Scientist: The target is a response regulator receiver protein from Halobacteria: MAPPDRIEHLLLAEDNPGDVRLTKELLKGWDRDPTVHVVSDGADALDFLHQSGEHGDAPRPDVVLLDLNLPRVDGTEVLRELDDDVRDIPVIVLSGTEPGGDKELDDLEDRVQAVAVKPLDVDVLDEVARSVQN

The starting binder is a nanobody, numbered sequentially along its chain: QVQLVESGGGSVQAGGSLRLSCAASGVTSDIRIMGWFRQAPGKQREFVAAIRLSDERTYYADSVKGRFTITRDNAKNTMYLQMDSLKPEDTAVYYCNARELNSRLRHENYWGQGTQVTVSS

Predicted complex (target, then binder):
Amino acid sequence: MAPPDRIEHLLLAEDNPGDVRLTKELLKGWDRDPTVHVVSDGADALDFLHQSGEHGDAPRPDVVLLDLNLPRVDGTEVLRELDDDVRDIPVIVLSGTEPGGDKELDDLEDRVQAVAVKPLDVDVLDEVARSVQN
Amino acid sequence: QVQLVESGGGSVQAGGSLRLSCAASGVTSDIRIMGWFRQAPGKQREFVAAIRLSDERTYYADSVKGRFTITRDNAKNTMYLQMDSLKPEDTAVYYCNARELNSRLRHENYWGQGTQVTVSS
Repeated sequence: MAPPDRIEHLLLAEDNPGDVRLTKELLKGWDRDPTVHVVSDGADALDFLHQSGEHGDAPRPDVVLLDLNLPRVDGTEVLRELDDDVRDIPVIVLSGTEPGGDKELDDLEDRVQAVAVKPLDVDVLDEVARSVQN
Repeated sequence: QVQLVESGGGSVQAGGSLRLSCAASGVTSDIRIMGWFRQAPGKQREFVAAIRLSDERTYYADSVKGRFTITRDNAKNTMYLQMDSLKPEDTAVYYCNARELNSRLRHENYWGQGTQVTVSS
């Protein structure tokens, strides 16, 4: 009997060090205990997901936490540039704290599994893990 | 519809304490996290503290750890922020926040009107 899908590798694309620390603290309270891989700009996120450049040996993530406000290549551009073979990796967009203005996804809406306001709610991760089992 | 009303703001000298309250109405099981954010003059709104409603686990920004405590009264749908050892850097408008996760796994934010906290030297 195959075990339930597990989140063993999590990619966090986030350039704010305080938000990285807070997300890691929150994940310590989560019972899945994934390996957290951090990239701080969109170009590194793409290289990680495509297993290219400095990230040629990167593991395939089970889920991506993606802040759209990344330097160099922003998160919406990351979503547009994903190759077909990595498009099935669930992406959770991390939204900032600004009132009323939390996303600009439009035609990218189907590329995103969830939109979570920081700090991350691990219940969102649990719901995403359940949906990819299908 | 979620409605949030803050109270308890005011002026205090450094080292003092204040307790903020957030009365919530219209809260459903889809509300997963409630918390406090603050905005100082000329700065972006920043996270202060949050409580996850499913297990009451709490989270704090580094700048307030050990000084601020978030609690919730489940029976009254009221959230509190106890602020001790206040510093002038804590001067800001404090906003209550609730986050709803809809069936499409999208957070929707609800905000109170804000309450002013002023800490003088």

How does it sit?

Colleague: The structures and binding outcomes here are all computed, not measured. The binder's CDR3 loop pairs with the target strand spanning Ala114 to Val117. Binder Phe47 and Tyr59 rest on target helix residues Leu22 and Leu26, while binder Arg32, Asp62 and Arg106 form salt bridges with target Asp123, Arg21 and Glu109, respectively. Each trial edits the binder and is compared with the best design so far, the parent sequence.

Scientist: Does Arg106 to Phe improve binding to the target?

Colleague: No, predicted binding is worse. Besides its salt bridge, this CDR3 arginine hydrogen-bonds to the backbone of target Glu109 and Gln113 and lies against Val115. Phenylalanine's ring offers neither charge nor hydrogen-bond donors, which probably explains the loss, though the variant cannot be placed reliably.

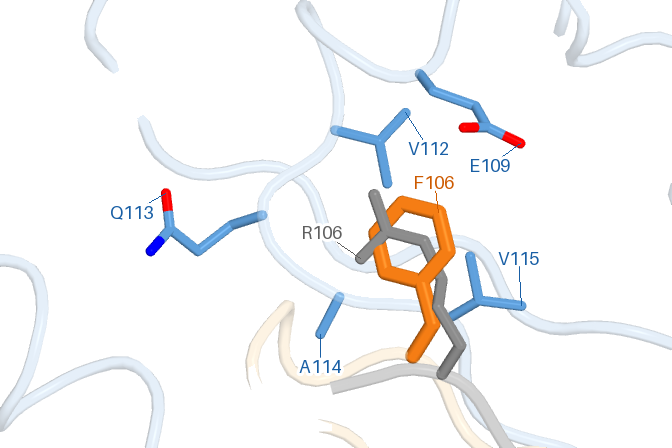
Arg106 to Phe near target Glu109, Gln113 and Val115, with the old side chain gray, the new one orange and target residues blue. Throughout, dashed lines are the polar contacts of just the one model drawn; the description keeps to bonds found in a majority of the models.

Scientist: Will the target be bound less tightly after Arg52 to His?

Colleague: No, about equally tightly in the prediction. In CDR2, arginine only grazes target Asp121, Val122 and Asp123. Histidine rests against Asp121 and hydrogen-bonds to it, but binder Arg57 loses contact with target Gly29. Those changes may cancel, and the edit is not kept.

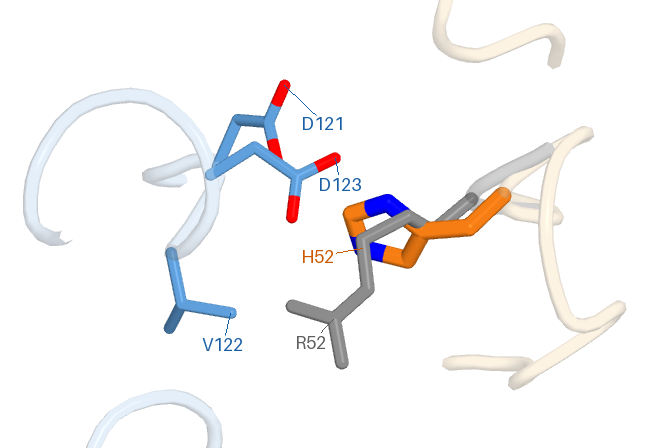
Arg52 to His beside target Asp121, Val122 and Asp123.

Scientist: Can you tell me whether Leu105 to Arg improves or worsens binding?

Colleague: It greatly worsens predicted binding. This CDR3 leucine nestles against target Ala114, Glu127 and Val128, between strand and helix, while its backbone bonds to that of target Val115. The variant's placement is uncertain, but a long, charged side chain probably suits that largely nonpolar spot poorly.

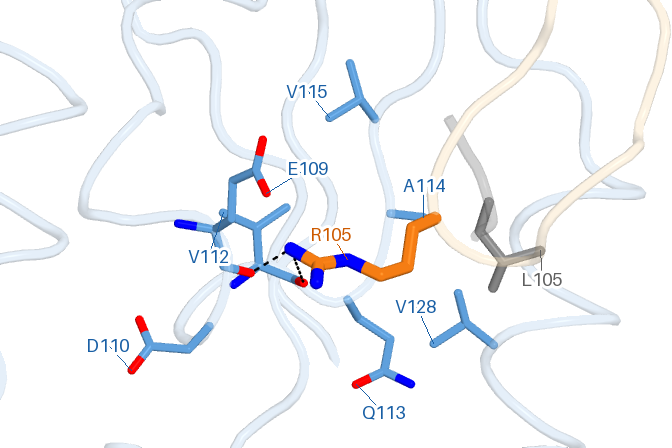
Leu105 to Arg near target Ala114, Val115 and Val128.

Scientist: Does Leu105 to Arg together with Ser54 to Ile improve binding?

Colleague: No, modelled binding is again far worse, with no dependable pose. Ser54, in CDR2, only brushes target Asp123 in the parent sequence. Replacing the leucine is damaging enough alone, and the isoleucine does not rescue it.

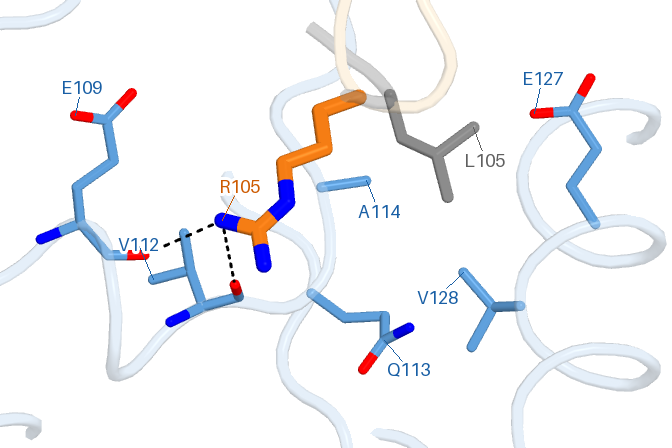
Leu105 to Arg in the double edit, near target Ala114, Glu127 and Val128.

Scientist: Will the target be bound less tightly after Arg52 to Tyr and Asn109 to Asp?

Colleague: Yes, less tightly, according to the prediction. Both original residues make only glancing contact, Arg52 with the target's acidic loop around Asp121, and Asn109, in CDR3, with target Val117. Making the binder more negative may be unhelpful against an acidic target, but the new contacts are uncertain and neither edit can be blamed alone.

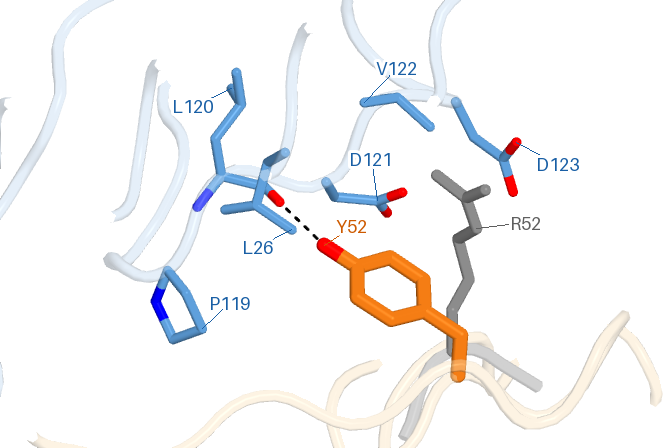
Arg52 to Tyr near target Leu26 and the loop from Pro119 to Asp123.

Scientist: Does Arg99 to Trp improve or worsen binding?

Colleague: It worsens computed binding sharply. This CDR3 arginine lies along target Val117 and donates hydrogen bonds to the backbone of Val117 and Lys118. A broad, rigid ring may not fit where that flexible chain does, although there is no trustworthy pose to confirm it.

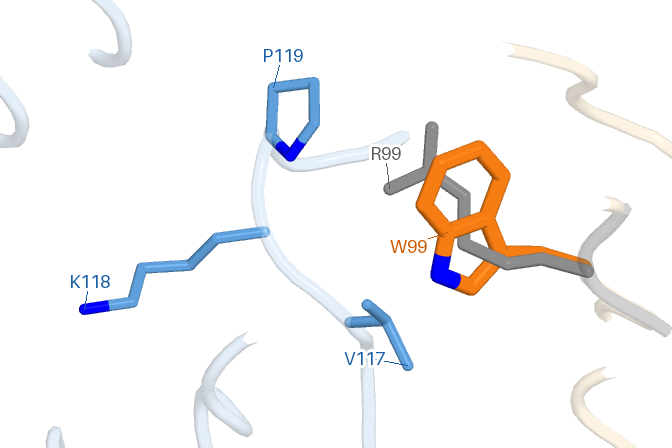
Arg99 to Trp, laid onto the parent sequence's pose, beside target Val117, Lys118 and Pro119.

Scientist: Do Ile33 to Asn and Tyr59 to Phe improve binding?

Colleague: No, the pair is predicted to be roughly neutral. In CDR1, isoleucine leans on target Asp121, which asparagine hardly reaches. In CDR2, phenylalanine keeps tyrosine's contact with target Leu26, suggesting that the ring matters more than the hydroxyl. Binder Arg57 loses its contact with target Gly29. The starting design remains the parent sequence.

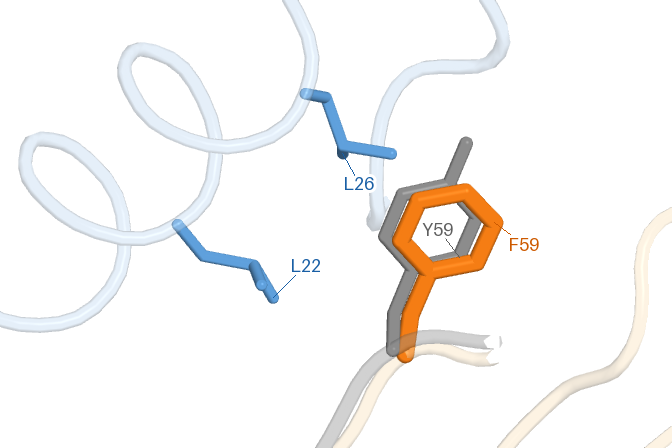
Tyr59 to Phe beside target Leu22 and Leu26.

Scientist: Will the target be bound less tightly after Ser54 to Gly and His107 to Thr?

Colleague: No, more tightly in the prediction, and both edits enter the parent sequence. In CDR3, threonine keeps histidine's backbone pairing with target Val115 and its packing against Ala116 and Val117, while the side-chain hydrogen bond moves from the backbone of Val117 to that of Val115. Threonine generally suits strands. Glycine gives up serine's faint contact with target Asp123, while binder Arg52 gains a salt bridge to that aspartate and binder Arg57 bonds to the backbone of target Gly29. Either edit, or both, could be responsible.

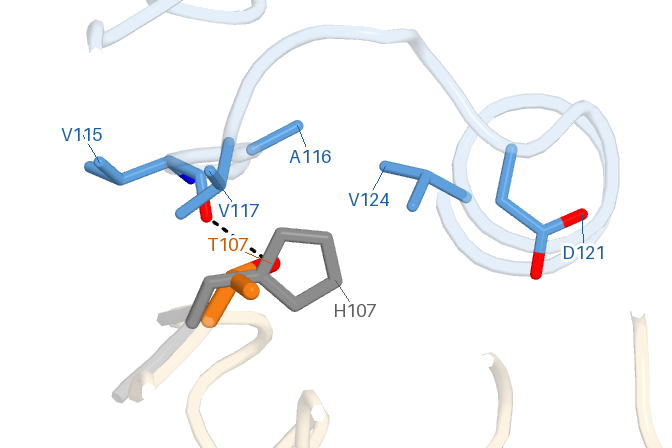
His107 to Thr beside target Val115, Ala116 and Val117.

Scientist: Can you tell me whether Ile33 to Met improves or worsens binding?

Colleague: It improves predicted binding and is carried forward. In the current parent sequence, isoleucine has no consistent target contact, whereas methionine settles against target Asp121. Its longer, more flexible chain probably spans the gap.

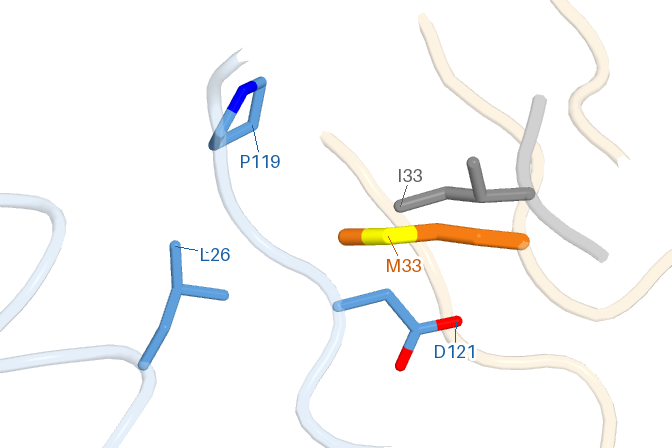
Ile33 to Met near target Leu26, Pro119 and Asp121.

Scientist: Does Asn109 to Gln improve binding?

Colleague: Yes, modelled binding improves, so glutamine joins the parent sequence. Asparagine merely skims target Val117. Glutamine packs against target Val117 and Thr97 and hydrogen-bonds to the Thr97 backbone. One extra methylene seems to bring the amide within reach, outweighing a lost backbone hydrogen bond between binder Arg45 and target Glu98.

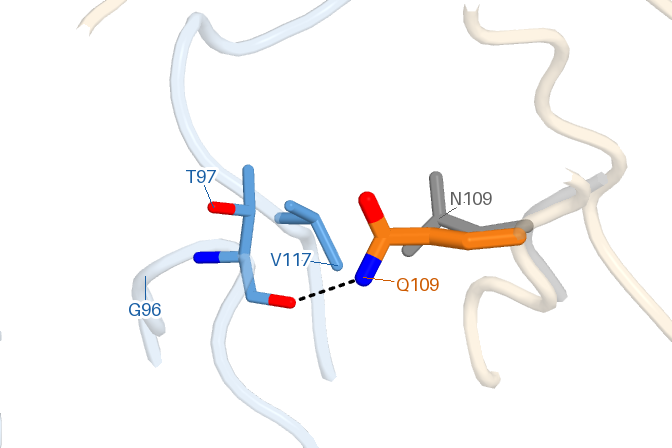
Asn109 to Gln beside target Gly96, Thr97 and Val117.

Scientist: Will the target be bound less tightly after Arg99 to Glu?

Colleague: No, predicted binding is about equal, and the parent sequence stays. Arginine's hydrogen bonds to the target backbone from Val117 to Pro119 vanish, and glutamate sits near the similarly charged target Asp121. Binder Thr107 and Gln109 also lose some packing, while binder Met33 and Arg106 gain contacts with target Pro119 and Ala114, respectively. The contacts do not readily explain this tolerance.

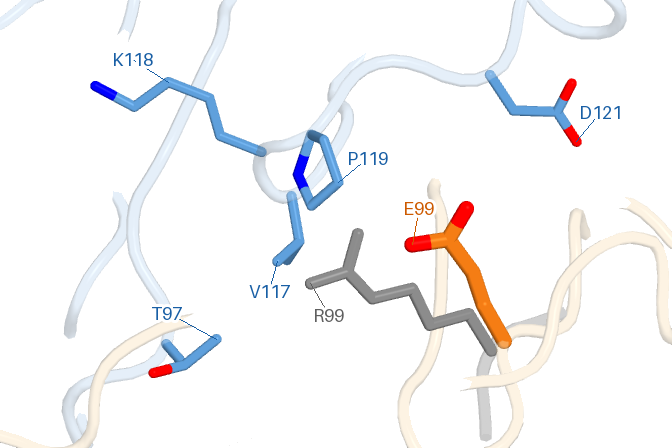
Arg99 to Glu near target Val117, Lys118, Pro119 and Asp121.

Scientist: Do Arg32 to Tyr and Leu101 to Val improve or worsen binding?

Colleague: They make computed binding far worse. In CDR1, arginine's salt bridges to target Asp123 and Glu127 give way to tyrosine resting on Asp121. In CDR3, leucine covers target Val124 and Glu127, while the shorter valine scarcely reaches Val124. Binder Arg52 also loses its bridge to target Asp123. Lost charge pairing and lost packing may both contribute, but this trial cannot separate them.

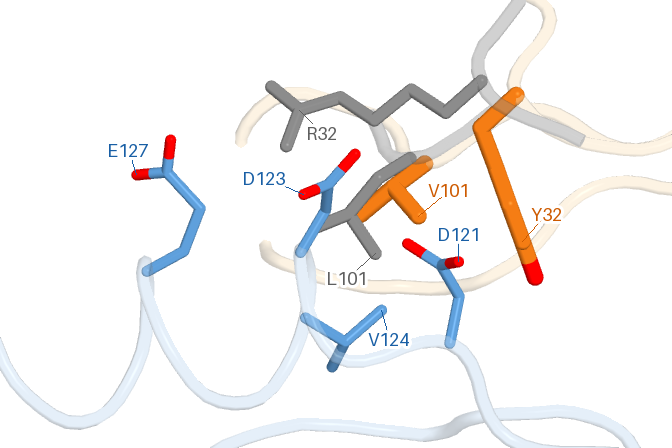
Arg32 to Tyr and Leu101 to Val near target Asp121, Asp123, Val124 and Glu127.

Scientist: Does Thr107 to Ser improve binding?

Colleague: No, it looks neutral in the prediction, so threonine stays. Serine preserves the hydrogen bonds to target Val115 and the packing against Ala116 and Val117, and adds a bond to the Val117 backbone. A small side chain with a hydroxyl appears sufficient.

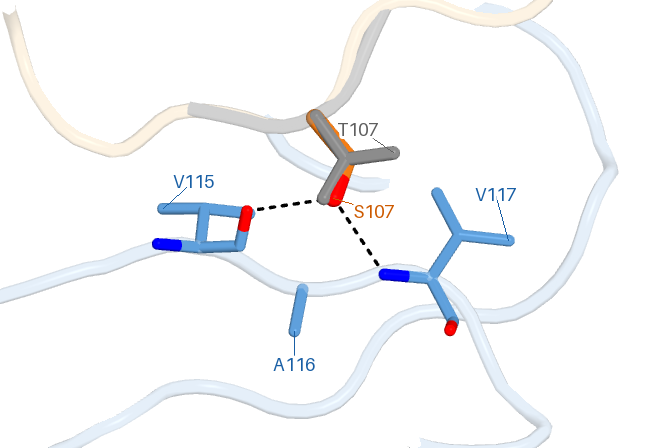
Thr107 to Ser beside target Val115, Ala116 and Val117.

Scientist: Will the target be bound less tightly after Glu56 to Gly?

Colleague: No, it is expected to be bound about as tightly. Neither residue at this CDR2 position makes lasting contact with the target, which probably explains the indifference. The edit is not kept.

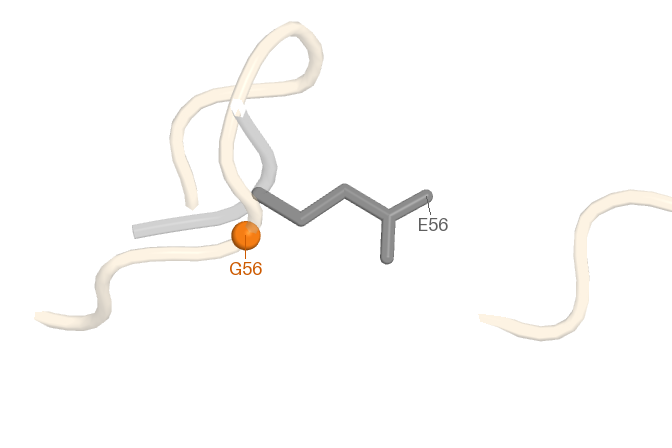
Glu56 to Gly, with no target residue close enough to be drawn.

Scientist: Can you tell me whether Gln109 to Leu improves or worsens binding?

Colleague: Neither; predicted binding is similar, and glutamine stays. Leucine still touches target Thr97 and Val117 but cannot make the side-chain hydrogen bond. Binder Arg99 also loses its packing against target Val117 and its bond to Lys118. Filling this space may therefore matter more than the amide's bond.

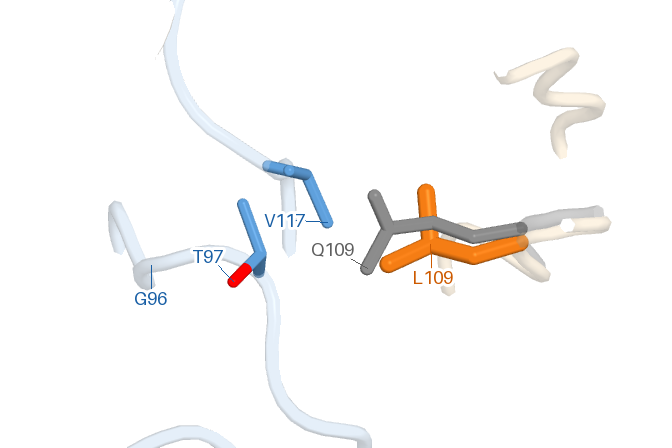
Gln109 to Leu beside target Gly96, Thr97 and Val117.

Scientist: Does Thr107 to Trp improve binding?

Colleague: No, modelled binding becomes far worse. Tryptophan keeps the strand pairing and packing, and even reaches target Asp121, but lacks threonine's side-chain bond to target Val115. Binder Arg106 loses its bond to target Gln113, and binder Gln109 its packing against target Thr97, though binder Arg52 gains packing against target Asp121. Since threonine and serine both serve well, bulk probably disturbs the fit of CDR3.

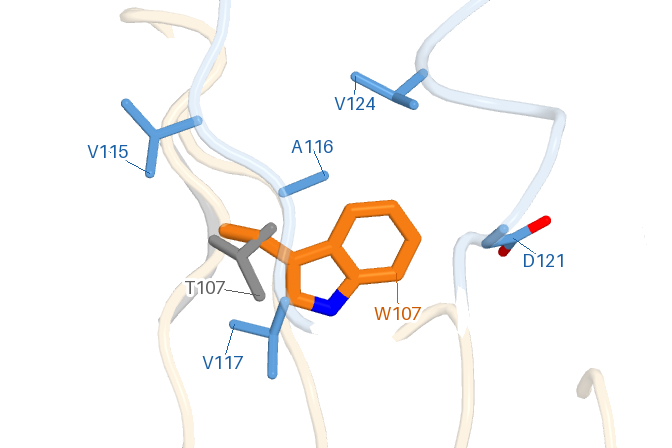
Thr107 to Trp near target Val115, Ala116, Val117 and Asp121.

Scientist: Will the target be bound less tightly after Arg57 to Ser and Arg99 to Glu?

Colleague: No, about equally tightly by prediction, and neither edit is kept. In CDR2, serine gives up arginine's contact with target Gly29. Glutamate again sits near target Asp121 without arginine's backbone bonds, with the same packing shifts as before, and binder Leu101 loses contact with target Glu127. Neither arginine seems essential, so tryptophan's penalty at binder position 99 more likely reflects shape than lost charge.

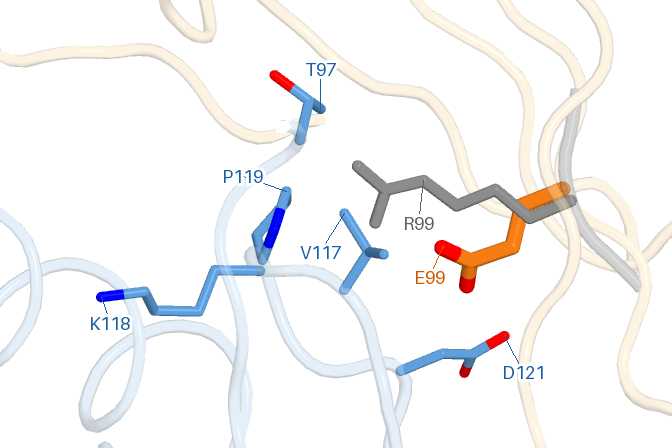
Arg99 to Glu in the double edit, near target Val117, Pro119 and Asp121.

Scientist: Does Tyr59 to Trp improve or worsen binding?

Colleague: It worsens predicted binding. Both rings lie against target Glu25 and Leu26, so the local contacts do not explain it. Elsewhere, binder Arg52 loses its salt bridge to target Asp123 and binder Gln109 its packing against target Thr97, perhaps because the larger ring shifts the binder.

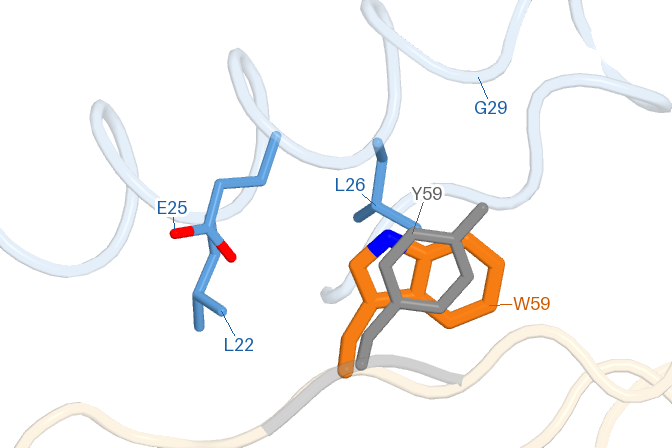
Tyr59 to Trp beside target Leu22, Glu25, Leu26 and Gly29.

Scientist: Which design is best overall?

Colleague: The one carrying Ile33 to Met, Ser54 to Gly, His107 to Thr and Asn109 to Gln. Its interface is confidently modelled, and it is predicted to bind far better than the start: QVQLVESGGGSVQAGGSLRLSCAASGVTSDIRMMGWFRQAPGKQREFVAAIRLGDERTYYADSVKGRFTITRDNAKNTMYLQMDSLKPEDTAVYYCNARELNSRLRTEQYWGQGTQVTVSS

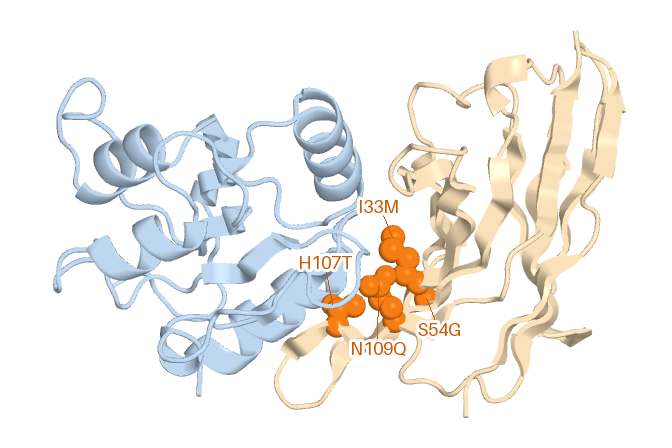
The final complex, with the target pale blue, the binder pale orange and side chains that differ from the start as orange spheres.

Scientist: What does this target want from a binder?

Colleague: The predictions favor a CDR3 whose backbone pairs with target Val115. On the binder, they favor nonpolar leucine at 105, arginine at 106 facing target Glu109, and small threonine or serine at 107. Glutamine or leucine at binder 109 reaches target Thr97 and Val117, and methionine at binder 33 reaches target Asp121. Tyrosine, or probably phenylalanine, suits binder 59 against the target helix.

They also favor keeping binder Arg32 and Leu101, changed only as a pair, facing the target's acidic residues and Val124. Binder positions 56 and 57 look permissive, and 99 tolerates charge reversal. The binder changes they disfavor are arginine at 105, phenylalanine at 106, tyrosine at 52 combined with aspartate at 109, and bulky tryptophan at 59, 99 or 107.